Side-chain replacements in a nanobody modelled against SdhE

An aspartate in a helix of the FAD assembly factor SdhE, from Rhodospirillales, marks the site considered here. It places a negative charge beside a largely nonpolar patch, and the starting nanobody surrounds it with tyrosines and an arginine. All structures and effects on binding are computed rather than measured, and may be mistaken.

Target sequence: MEQTAIPDTPSTPAPHSPAPPEGILPSDGARRRRILFRATHRGTHETDILIGGFVQAGLAGFSGEELDALEEIMELPDVDLADWLTGRRPIPPESDSPMLRRIEDASHETARNARLGLVQR

Starting nanobody sequence: QVQLVESGGGLVQAGGSLRLSCAASRYIDGVYYMAWFRRAPGKEREFVAAIGWGVDRTYYADSVKGRFTISRDHAKNTVSLQMNSLRPEDTAVYYCAILSWSRSGGSLTLFVYWGQGTRVTVSA

The two are predicted to dock like this:
């Protein structure tokens, strides 16, 4: 009982097709939309504000390497990201990256002044 | 300059309700989230609630879930906090905050605008 109305996209595994040159192609748009969705739909207000806002505001200008770095950051736990970006705990060496530091720097004033919820004792 | 104006604070008996409102004196570019924080005497400021400006997402501190409701009114450019079932522990100065992302000197920066606060006192 197969439904062939189909996948919109499939499926075009097209493994035979020649690869076009890398660059700003329609597939980059889908990648950017996915990163934006993941960045703005986190589990805490801190991560939605600090990460989601940074990604939303800068997305059109990120290079392929920057997108790679953002995807790695999206895999980190929300509690850790919130603690690191608000200054509650330092970023550990194994998670330190240039992109994570850029996000931290962009919100530096807020982390110092606003105490976005994780600084409570 | 931008000023945030809170209103609606006051004295209320335990179990009562208050509604706080906050408005900006002028347009703020890049608004991403609006939030309420509070500070009780002798304590650090703590998060109460947040709402996305362009997205339908809300967050609440555990201590207020089910009792407080944050909302926004795009026509009036306001954010409100409905506080029901108030307890003496809710006594604090309540601060409105608006969070915006914009560029400063070419760099992307998060800006925070604070109100001066409105006092809420809940008597036993």
């Amino acid at each position: 009982m197969e439904q062939t109305a189909i996948p919109d996209t499939p499926s075009t595994p097209a493994p035979h097709s020649p690869a076009p040159p890398e660059g700003i192609l329609p597939s980059d748009g889908a990648r950017r939309r996915r990163i934006l969705f993941r960045a703005t739909h986190r589990g805490t207000h801190e991560t939605d504000i600090l990460i989601g806002g940074f990604v939303q505001a800068g997305l059109a200008g990120f290079s392929g390497e920057e997108l790679d770095a953002l995807e790695e950051i999206m895999e980190l736990p929300d509690v850790d990201l919130a603690d690191w970006l608000t200054g509650r705990r330092p970023i550990p060496p194994e998670s330190d990256s240039p992109m994570l530091r850029r996000i931290e720097d962009a919100s530096h004033e807020t982390a110092r002044n606003a105490r976005l919820g994780l600084v409570q004792r | 300059q931008v000023q945030l104006v809170e209103s609606g604070g006051g004295l209320v008996q335990a179990g009562g309700s208050l509604r706080l409102s906050c408005a900006a004196s002028r347009y703020i570019d890049g608004v991403y989230y609006m939030a309420w924080f509070r500070r009780a005497p002798g304590k650090e400021r703590e998060f109460v609630a947040a709402i996305g400006w362009g997205v339908d997402r809300t967050y609440y501190a555990d201590s207020v879930k089910g009792r407080f409701t944050i909302s926004r009114d795009h026509a009036k450019n306001t954010v409100s906090l409905q506080m029901n079932s108030l307890r003496p522990e809710d006594t604090a100065v309540y601060y409105c905050a608006i969070l915006s992302w914009s560029r400063s000197g070419g760099s992307l920066t998060l800006f925070v605008y604070w109100g001066q606060g409105t006092r809420v006192t809940v008597s036993a």

Residues are numbered sequentially along each chain, not by an antibody scheme. At the start, binder Tyr32 and Tyr33 in CDR1 and Arg57 and Tyr59 in CDR2 converge on that aspartate, target Asp48. From CDR3, Leu99, Trp101 and Leu108 cover the target's nonpolar surface between Ile49 and Ala57, while Leu110 and Val112 meet the helix bearing target Thr110. Each round makes replacements in the baseline, the best binder so far, and is judged against it.

In round 1, Leu99Phe/Trp101Leu is predicted to bind far more weakly. In the baseline, Leu99 rests on target Ile49, and Trp101 hydrogen-bonds to the Ile49 backbone while covering target Leu50, Gly53, Phe54 and Ala106. The variant cannot be placed reliably. Leucine lacks the indole's broad face and hydrogen-bond donor, a plausible cause, although crowding by Phe99 may also contribute.

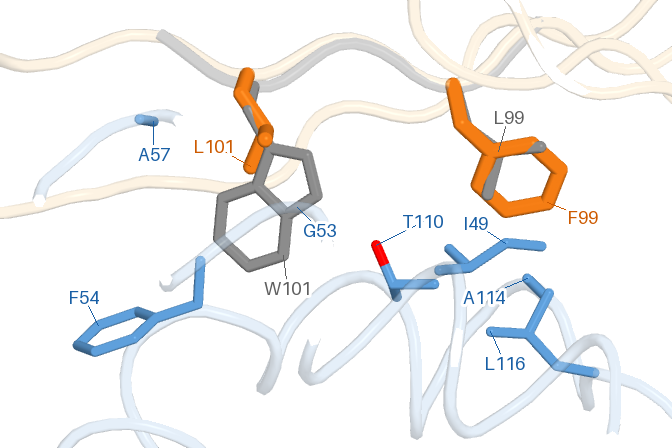
Leu99Phe/Trp101Leu is overlaid on the baseline pose near target Ile49, Gly53 and Phe54, with old side chains gray, new ones orange and target residues blue. Only one of the repeated predictions is pictured each time, with dashes for its possible hydrogen bonds; the text counts only contacts that most of the models share.

Round 2, Tyr59Glu/Val112Ser, ranks far worse. Binder Tyr59 lies along target Thr44 and His45 and hydrogen-bonds to Asp48 and the Arg42 backbone, while binder Val112 touches target Thr110. No dependable pose emerges, but glutamate would bring a negative charge toward Asp48, and serine offers less nonpolar surface than valine.

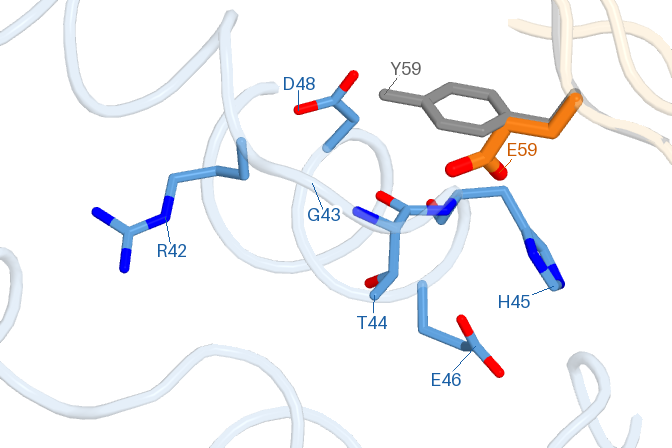
Tyr59Glu is overlaid on the baseline pose beside target Arg42, Thr44, His45 and Asp48.

Leu110Ile/Val112Gly, in round 3, is much less likely to bind, by the model. Binder Leu110 makes main-chain hydrogen bonds to target Ala106 and Thr110 and leans on Ser107. The variant's contacts are uncertain. Isoleucine, which branches close to the backbone, might disturb those bonds, while glycine removes the side chain that meets Thr110 and may loosen the loop.

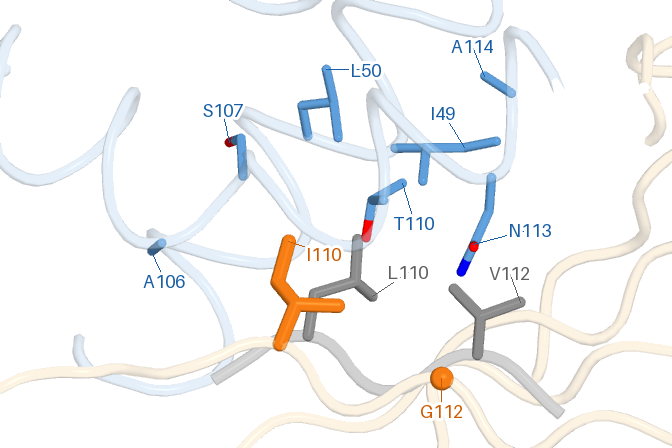
Leu110Ile/Val112Gly is shown with target Ala106, Ser107 and Thr110.

Round 4 introduces Arg57Tyr/Leu108Phe and gives a much poorer predicted binder. Binder Arg57 forms a salt bridge with target Asp48 and contacts His41 and Arg42, and binder Leu108 sits against target Phe54 and Ala57. With no trustworthy pose for the variant, either the lost positive charge or the bulkier ring at 108 could be responsible.

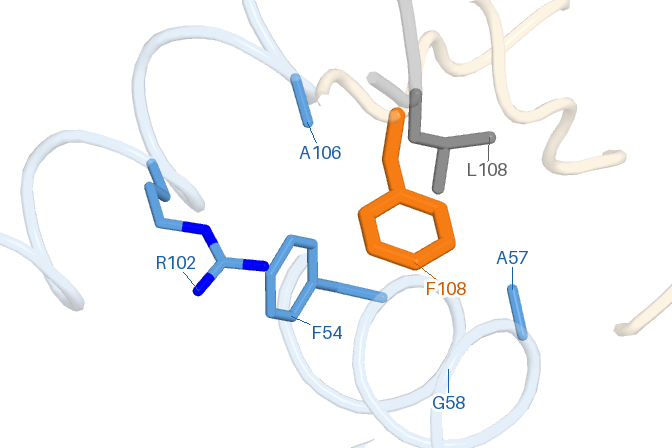
Leu108Phe is shown with target Phe54, Ala57 and Gly58.

In round 5, Arg103Ala/Gly106Asn is predicted to boost binding and becomes the baseline. In CDR3, Arg103 only grazes target Ala57 and Gly58, and Gly106 has no lasting contact. Their successors merely brush target Ala57 and Arg102, respectively. The gains lie elsewhere: binder Leu108 now reaches target Gly58 and Phe62, and binder Leu99 reaches target Leu116. Shedding a long charged side chain and a flexible glycine may help the loop settle, though the two effects cannot be separated.

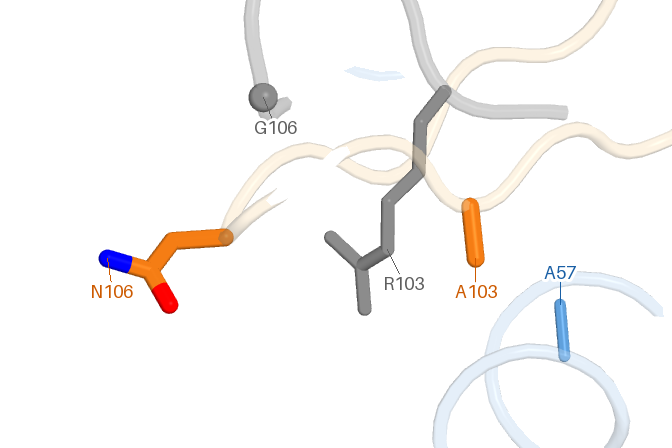
Arg103Ala/Gly106Asn is shown near target Ala57, with the earlier binder overlaid on the new pose.

Tyr32Phe/Trp101Tyr ranks far worse in round 6. Binder Tyr32 hydrogen-bonds to target Asp48 and lies over Ile49, Gly52, Gly53 and Gln56, whereas Phe32 keeps only Ile49 and Gly53. Binder Tyr101 bonds to the backbone of target Leu50, where tryptophan bonds to that of Ile49. The nanobody shifts, and its Tyr33 also lets go of Asp48, suggesting that the damage extends across the polar cluster.

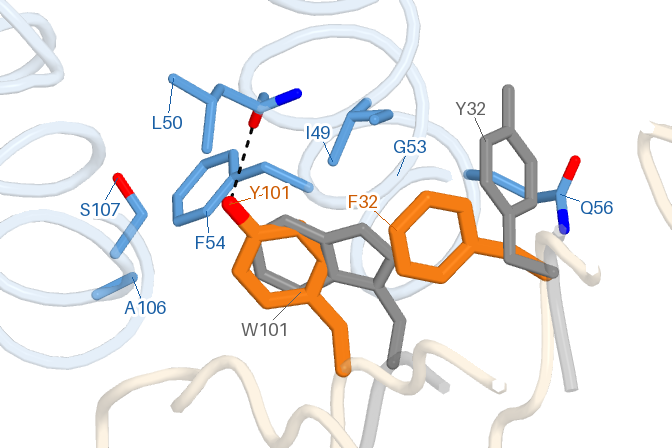
Tyr32Phe/Trp101Tyr is shown with target Ile49, Leu50, Gly53 and Phe54.

Round 7, Tyr32Phe/Arg57Lys, is predicted to diminish binding sharply. In this baseline, binder Arg57 hydrogen-bonds to target His41 and the Thr40 backbone. The variant finds no convincing placement. Lysine keeps the charge but not arginine's branched array of donors, and phenylalanine lacks the hydroxyl that meets target Asp48, so both may weaken the polar anchoring.

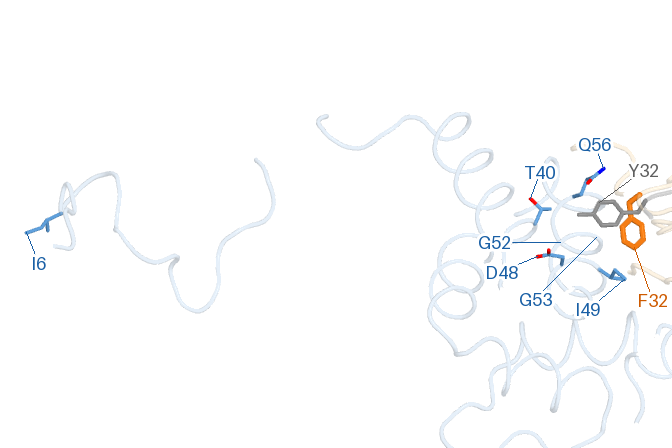
Tyr32Phe is shown with target Asp48, Ile49, Gly52 and Gln56.

With Val31Thr/Leu108Ile, round 8 is predicted to bind more tightly, and both replacements join the baseline. Neither valine nor threonine at binder position 31 touches the target steadily. Ile108 retains leucine's contacts with target Phe54, Gly58 and Phe62 but gives up Ala57, which binder Ala103 takes over as the pose moves. Binder Leu99 and Leu110 lose their packing against target Leu116 and Thr110, respectively. These exchanges do not clearly explain the gain.

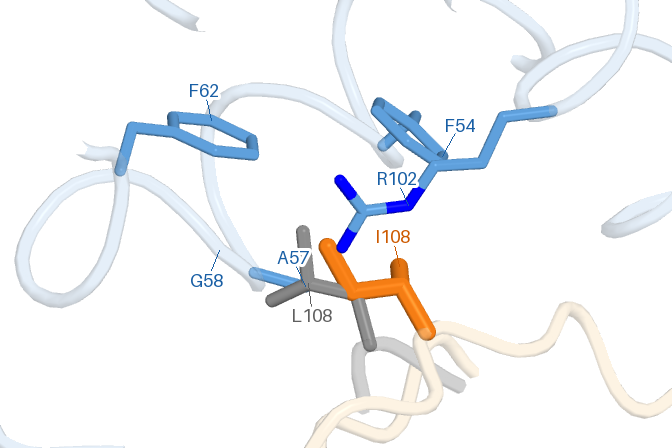
Leu108Ile is shown with target Phe54, Ala57, Gly58 and Phe62.

In round 9, Tyr33Asp/Tyr59Trp is far less likely to bind, by the model. Binder Tyr33 hydrogen-bonds to target Asp48 and presses against Ile49, while Asp33 scarcely reaches Ile49. Trp59 preserves the hydrogen bond to Asp48, yet the pose changes and binder Tyr32 loses its bond to that side chain. Repulsion between the two aspartates is a reasonable explanation, with the bulk of tryptophan another possibility.

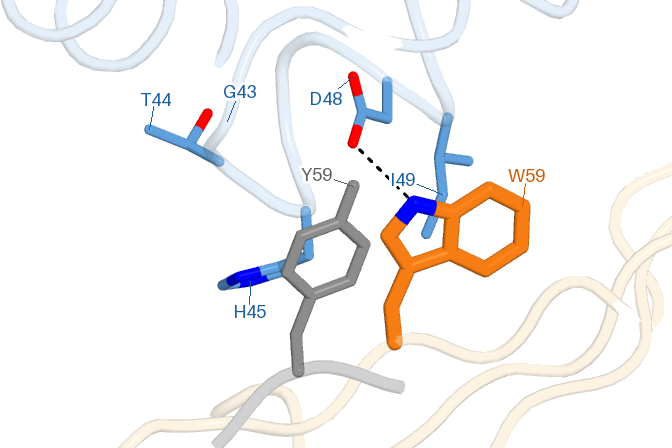
Tyr59Trp is shown with target Thr44, His45, Asp48 and Ile49.

Round 10, Tyr33Phe/Trp101Phe, ranks about level with the baseline and is not kept. Phe33 holds target Ile49 but loses Asp48. Phe101 still covers target Ile49, Leu50, Gly53 and Phe54, without the backbone hydrogen bond or the Ala106 contact. In the shifted pose, binder Tyr32 loses its bond to the Asp48 side chain, and framework Trp114 meets target Ala114. The hydrogen bonds from binder positions 33 and 101 thus appear dispensable when phenyl rings remain.

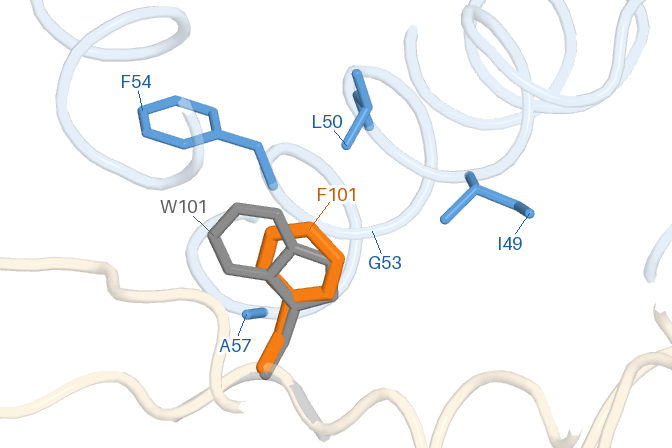
Trp101Phe is shown near target Ile49, Leu50, Gly53 and Phe54, with the earlier binder overlaid on the new pose.

Gly54Ser/Trp101Phe leaves predicted binding essentially unchanged in round 11, so the baseline stands. Binder Gly54 has no regular partner, and serine there only skims target Gln56. Phe101 covers the same patch as in round 10. Binder Tyr32 and Tyr33 lose hydrogen bonds to target Asp48, a cost perhaps offset by binder Trp114 meeting target Ala114.

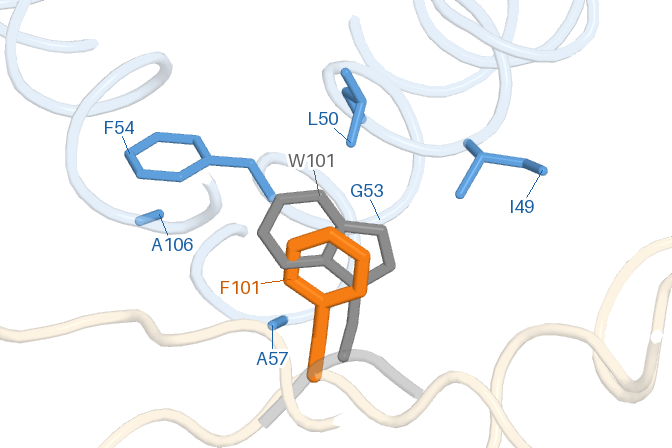
Trp101Phe is shown with target Ile49, Leu50, Phe54 and Ala106.

Round 12, Arg57Ile/Trp101Phe, gives a comparable predicted binder and is not carried forward. Ile57 trades the salt bridge with target Asp48 for packing against Thr40, and Phe101 stays on target Leu50, Gly53 and Phe54. As the pose moves, binder Tyr32 loses several contacts, while binder Tyr59, Ile108 and Leu110 gain packing on target Ile49, Ala57 and Thr110, respectively. The salt bridge seems replaceable, at least in this combination.

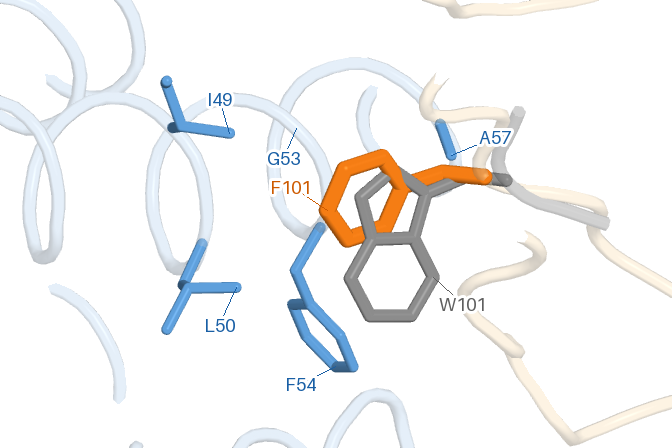
Trp101Phe is shown near target Leu50, Gly53 and Phe54, with the earlier binder overlaid on the new pose.

In round 13, Gly52Leu/Gly54Ser ranks about the same, leaving the baseline in place. Neither CDR2 glycine engages the target consistently. Leu52 just reaches target Gln56, and Ser54 remains without a steady partner. The nanobody moves so that its Thr31 meets target Gln56 and its Trp114 meets target Ala114, which may balance the contacts that its Tyr32 loses with target Asp48, Ile49 and Gly52.

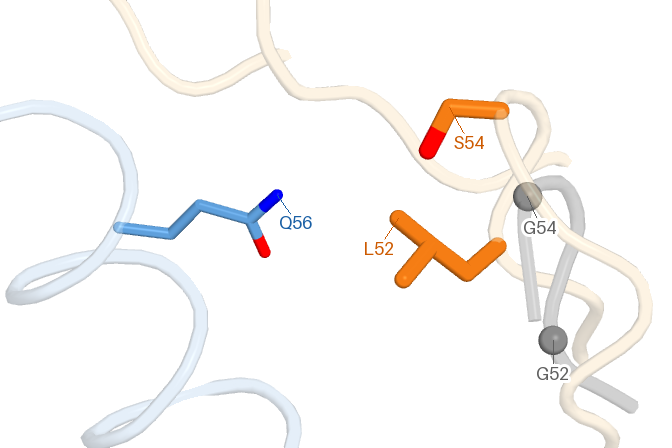
Gly52Leu/Gly54Ser is shown with target Gln56.

Ile108Met/Val112His, in round 14, is predicted to bind much more weakly. Met108 keeps target Phe54 and Gly58 but exchanges Phe62 for Ala57. Where Val112 sits against target Thr110, histidine makes only glancing contact with Thr110 and Ala114. The pose shifts, and binder Tyr32 and Tyr33 lose hydrogen bonds to target Asp48, suggesting that a poorer fit in CDR3 can unsettle CDR1.

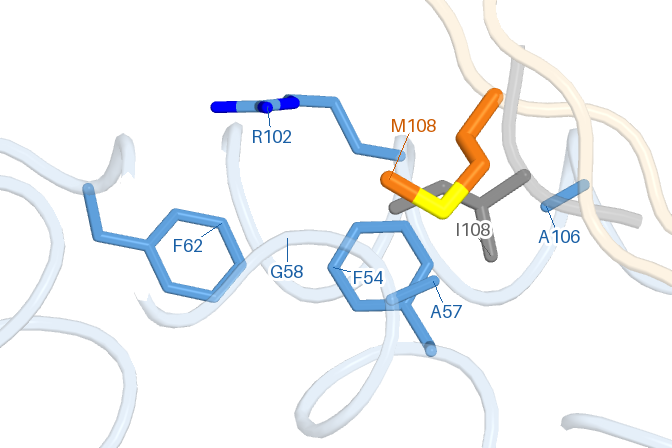
Ile108Met is shown with target Phe54, Ala57, Gly58 and Phe62.

Round 15 brings Tyr32Phe/Ile108Phe, a far poorer predicted binder. Phe32 retains target Ile49 and Gly53 but loses Asp48, Gly52 and Gln56. Like methionine, Phe108 touches target Ala57 in place of Phe62. The pose also moves, breaking a backbone hydrogen bond from binder Asn106 to target Arg102. The missing hydroxyl and the larger side chain at 108 may both contribute.

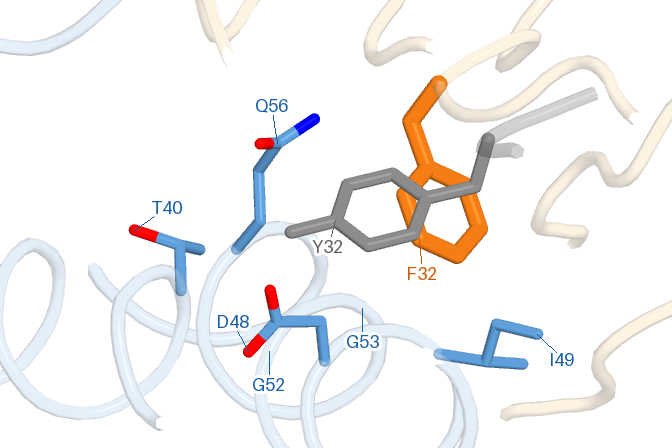
Tyr32Phe is shown with target Asp48, Ile49, Gly53 and Gln56.

In round 16, Tyr33Leu/Tyr59Glu is predicted to diminish binding greatly. Both binder tyrosines hydrogen-bond to target Asp48, and between them they cover target Thr44, His45 and Ile49. The variant has no reliable pose. Removing both rings while placing a carboxylate near Asp48 probably leaves this part of the site poorly matched.

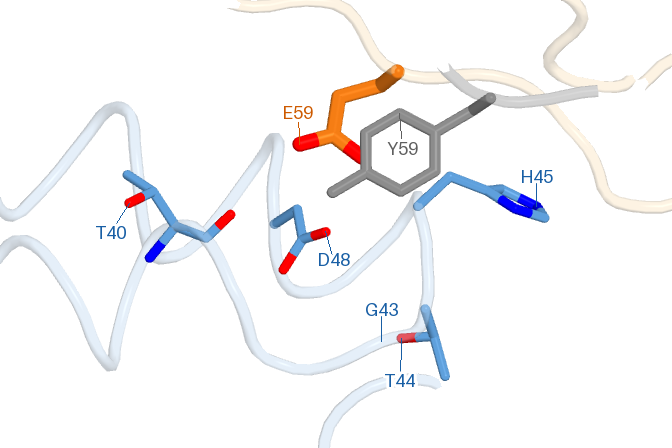
Tyr59Glu is shown with target Thr44, His45 and Asp48.

The best design overall is that of round 8, carrying Val31Thr/Arg103Ala/Gly106Asn/Leu108Ile. It ranks far better than the starting nanobody, and its interface is predicted with moderate confidence.

Final nanobody sequence: QVQLVESGGGLVQAGGSLRLSCAASRYIDGTYYMAWFRRAPGKEREFVAAIGWGVDRTYYADSVKGRFTISRDHAKNTVSLQMNSLRPEDTAVYYCAILSWSASGNSITLFVYWGQGTRVTVSA

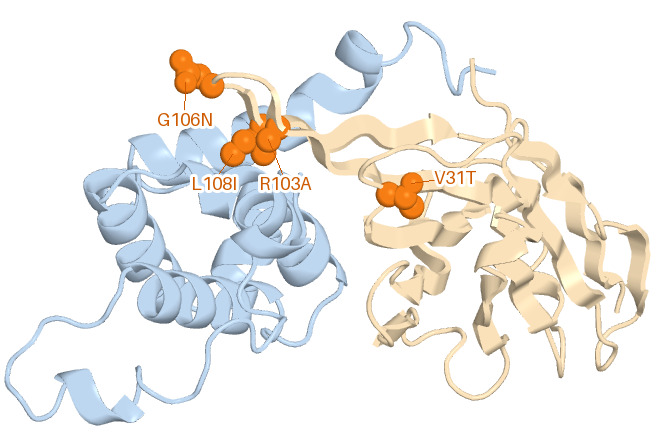
The final complex is shown with the target pale blue, the binder pale orange and side chains that differ from the start as orange spheres.

The predictions favor a binder that surrounds target Asp48 with aromatic hydrogen-bond donors, here Tyr32, Tyr33 and Tyr59. Every variant with Phe32 ranks far worse, though always alongside another replacement, whereas Phe33 is tolerated in the one pairing tried. Binder Arg57 adds a salt bridge that appears optional: the variant with isoleucine holds level, although those with tyrosine or lysine do not.

Over target Ile49, Leu50, Gly53 and Phe54, the predictions favor a flat, hydrophobic ring at binder position 101, either tryptophan or phenylalanine. The rest of CDR3 does best with aliphatic side chains: Leu99 against target Ile49, Ile108 against target Phe54 and Phe62, and Leu110 and Val112 along the helix bearing target Thr110. Binder Ala103 with Asn106, and Thr31 with Ile108, are supported only as pairs. With the same caution about paired replacements, the features to avoid in the binder are acidic residues at 33 or 59, loss of the hydroxyl at 32, leucine or tyrosine at 101, phenylalanine or methionine at 108, and glycine, serine or histidine at 112.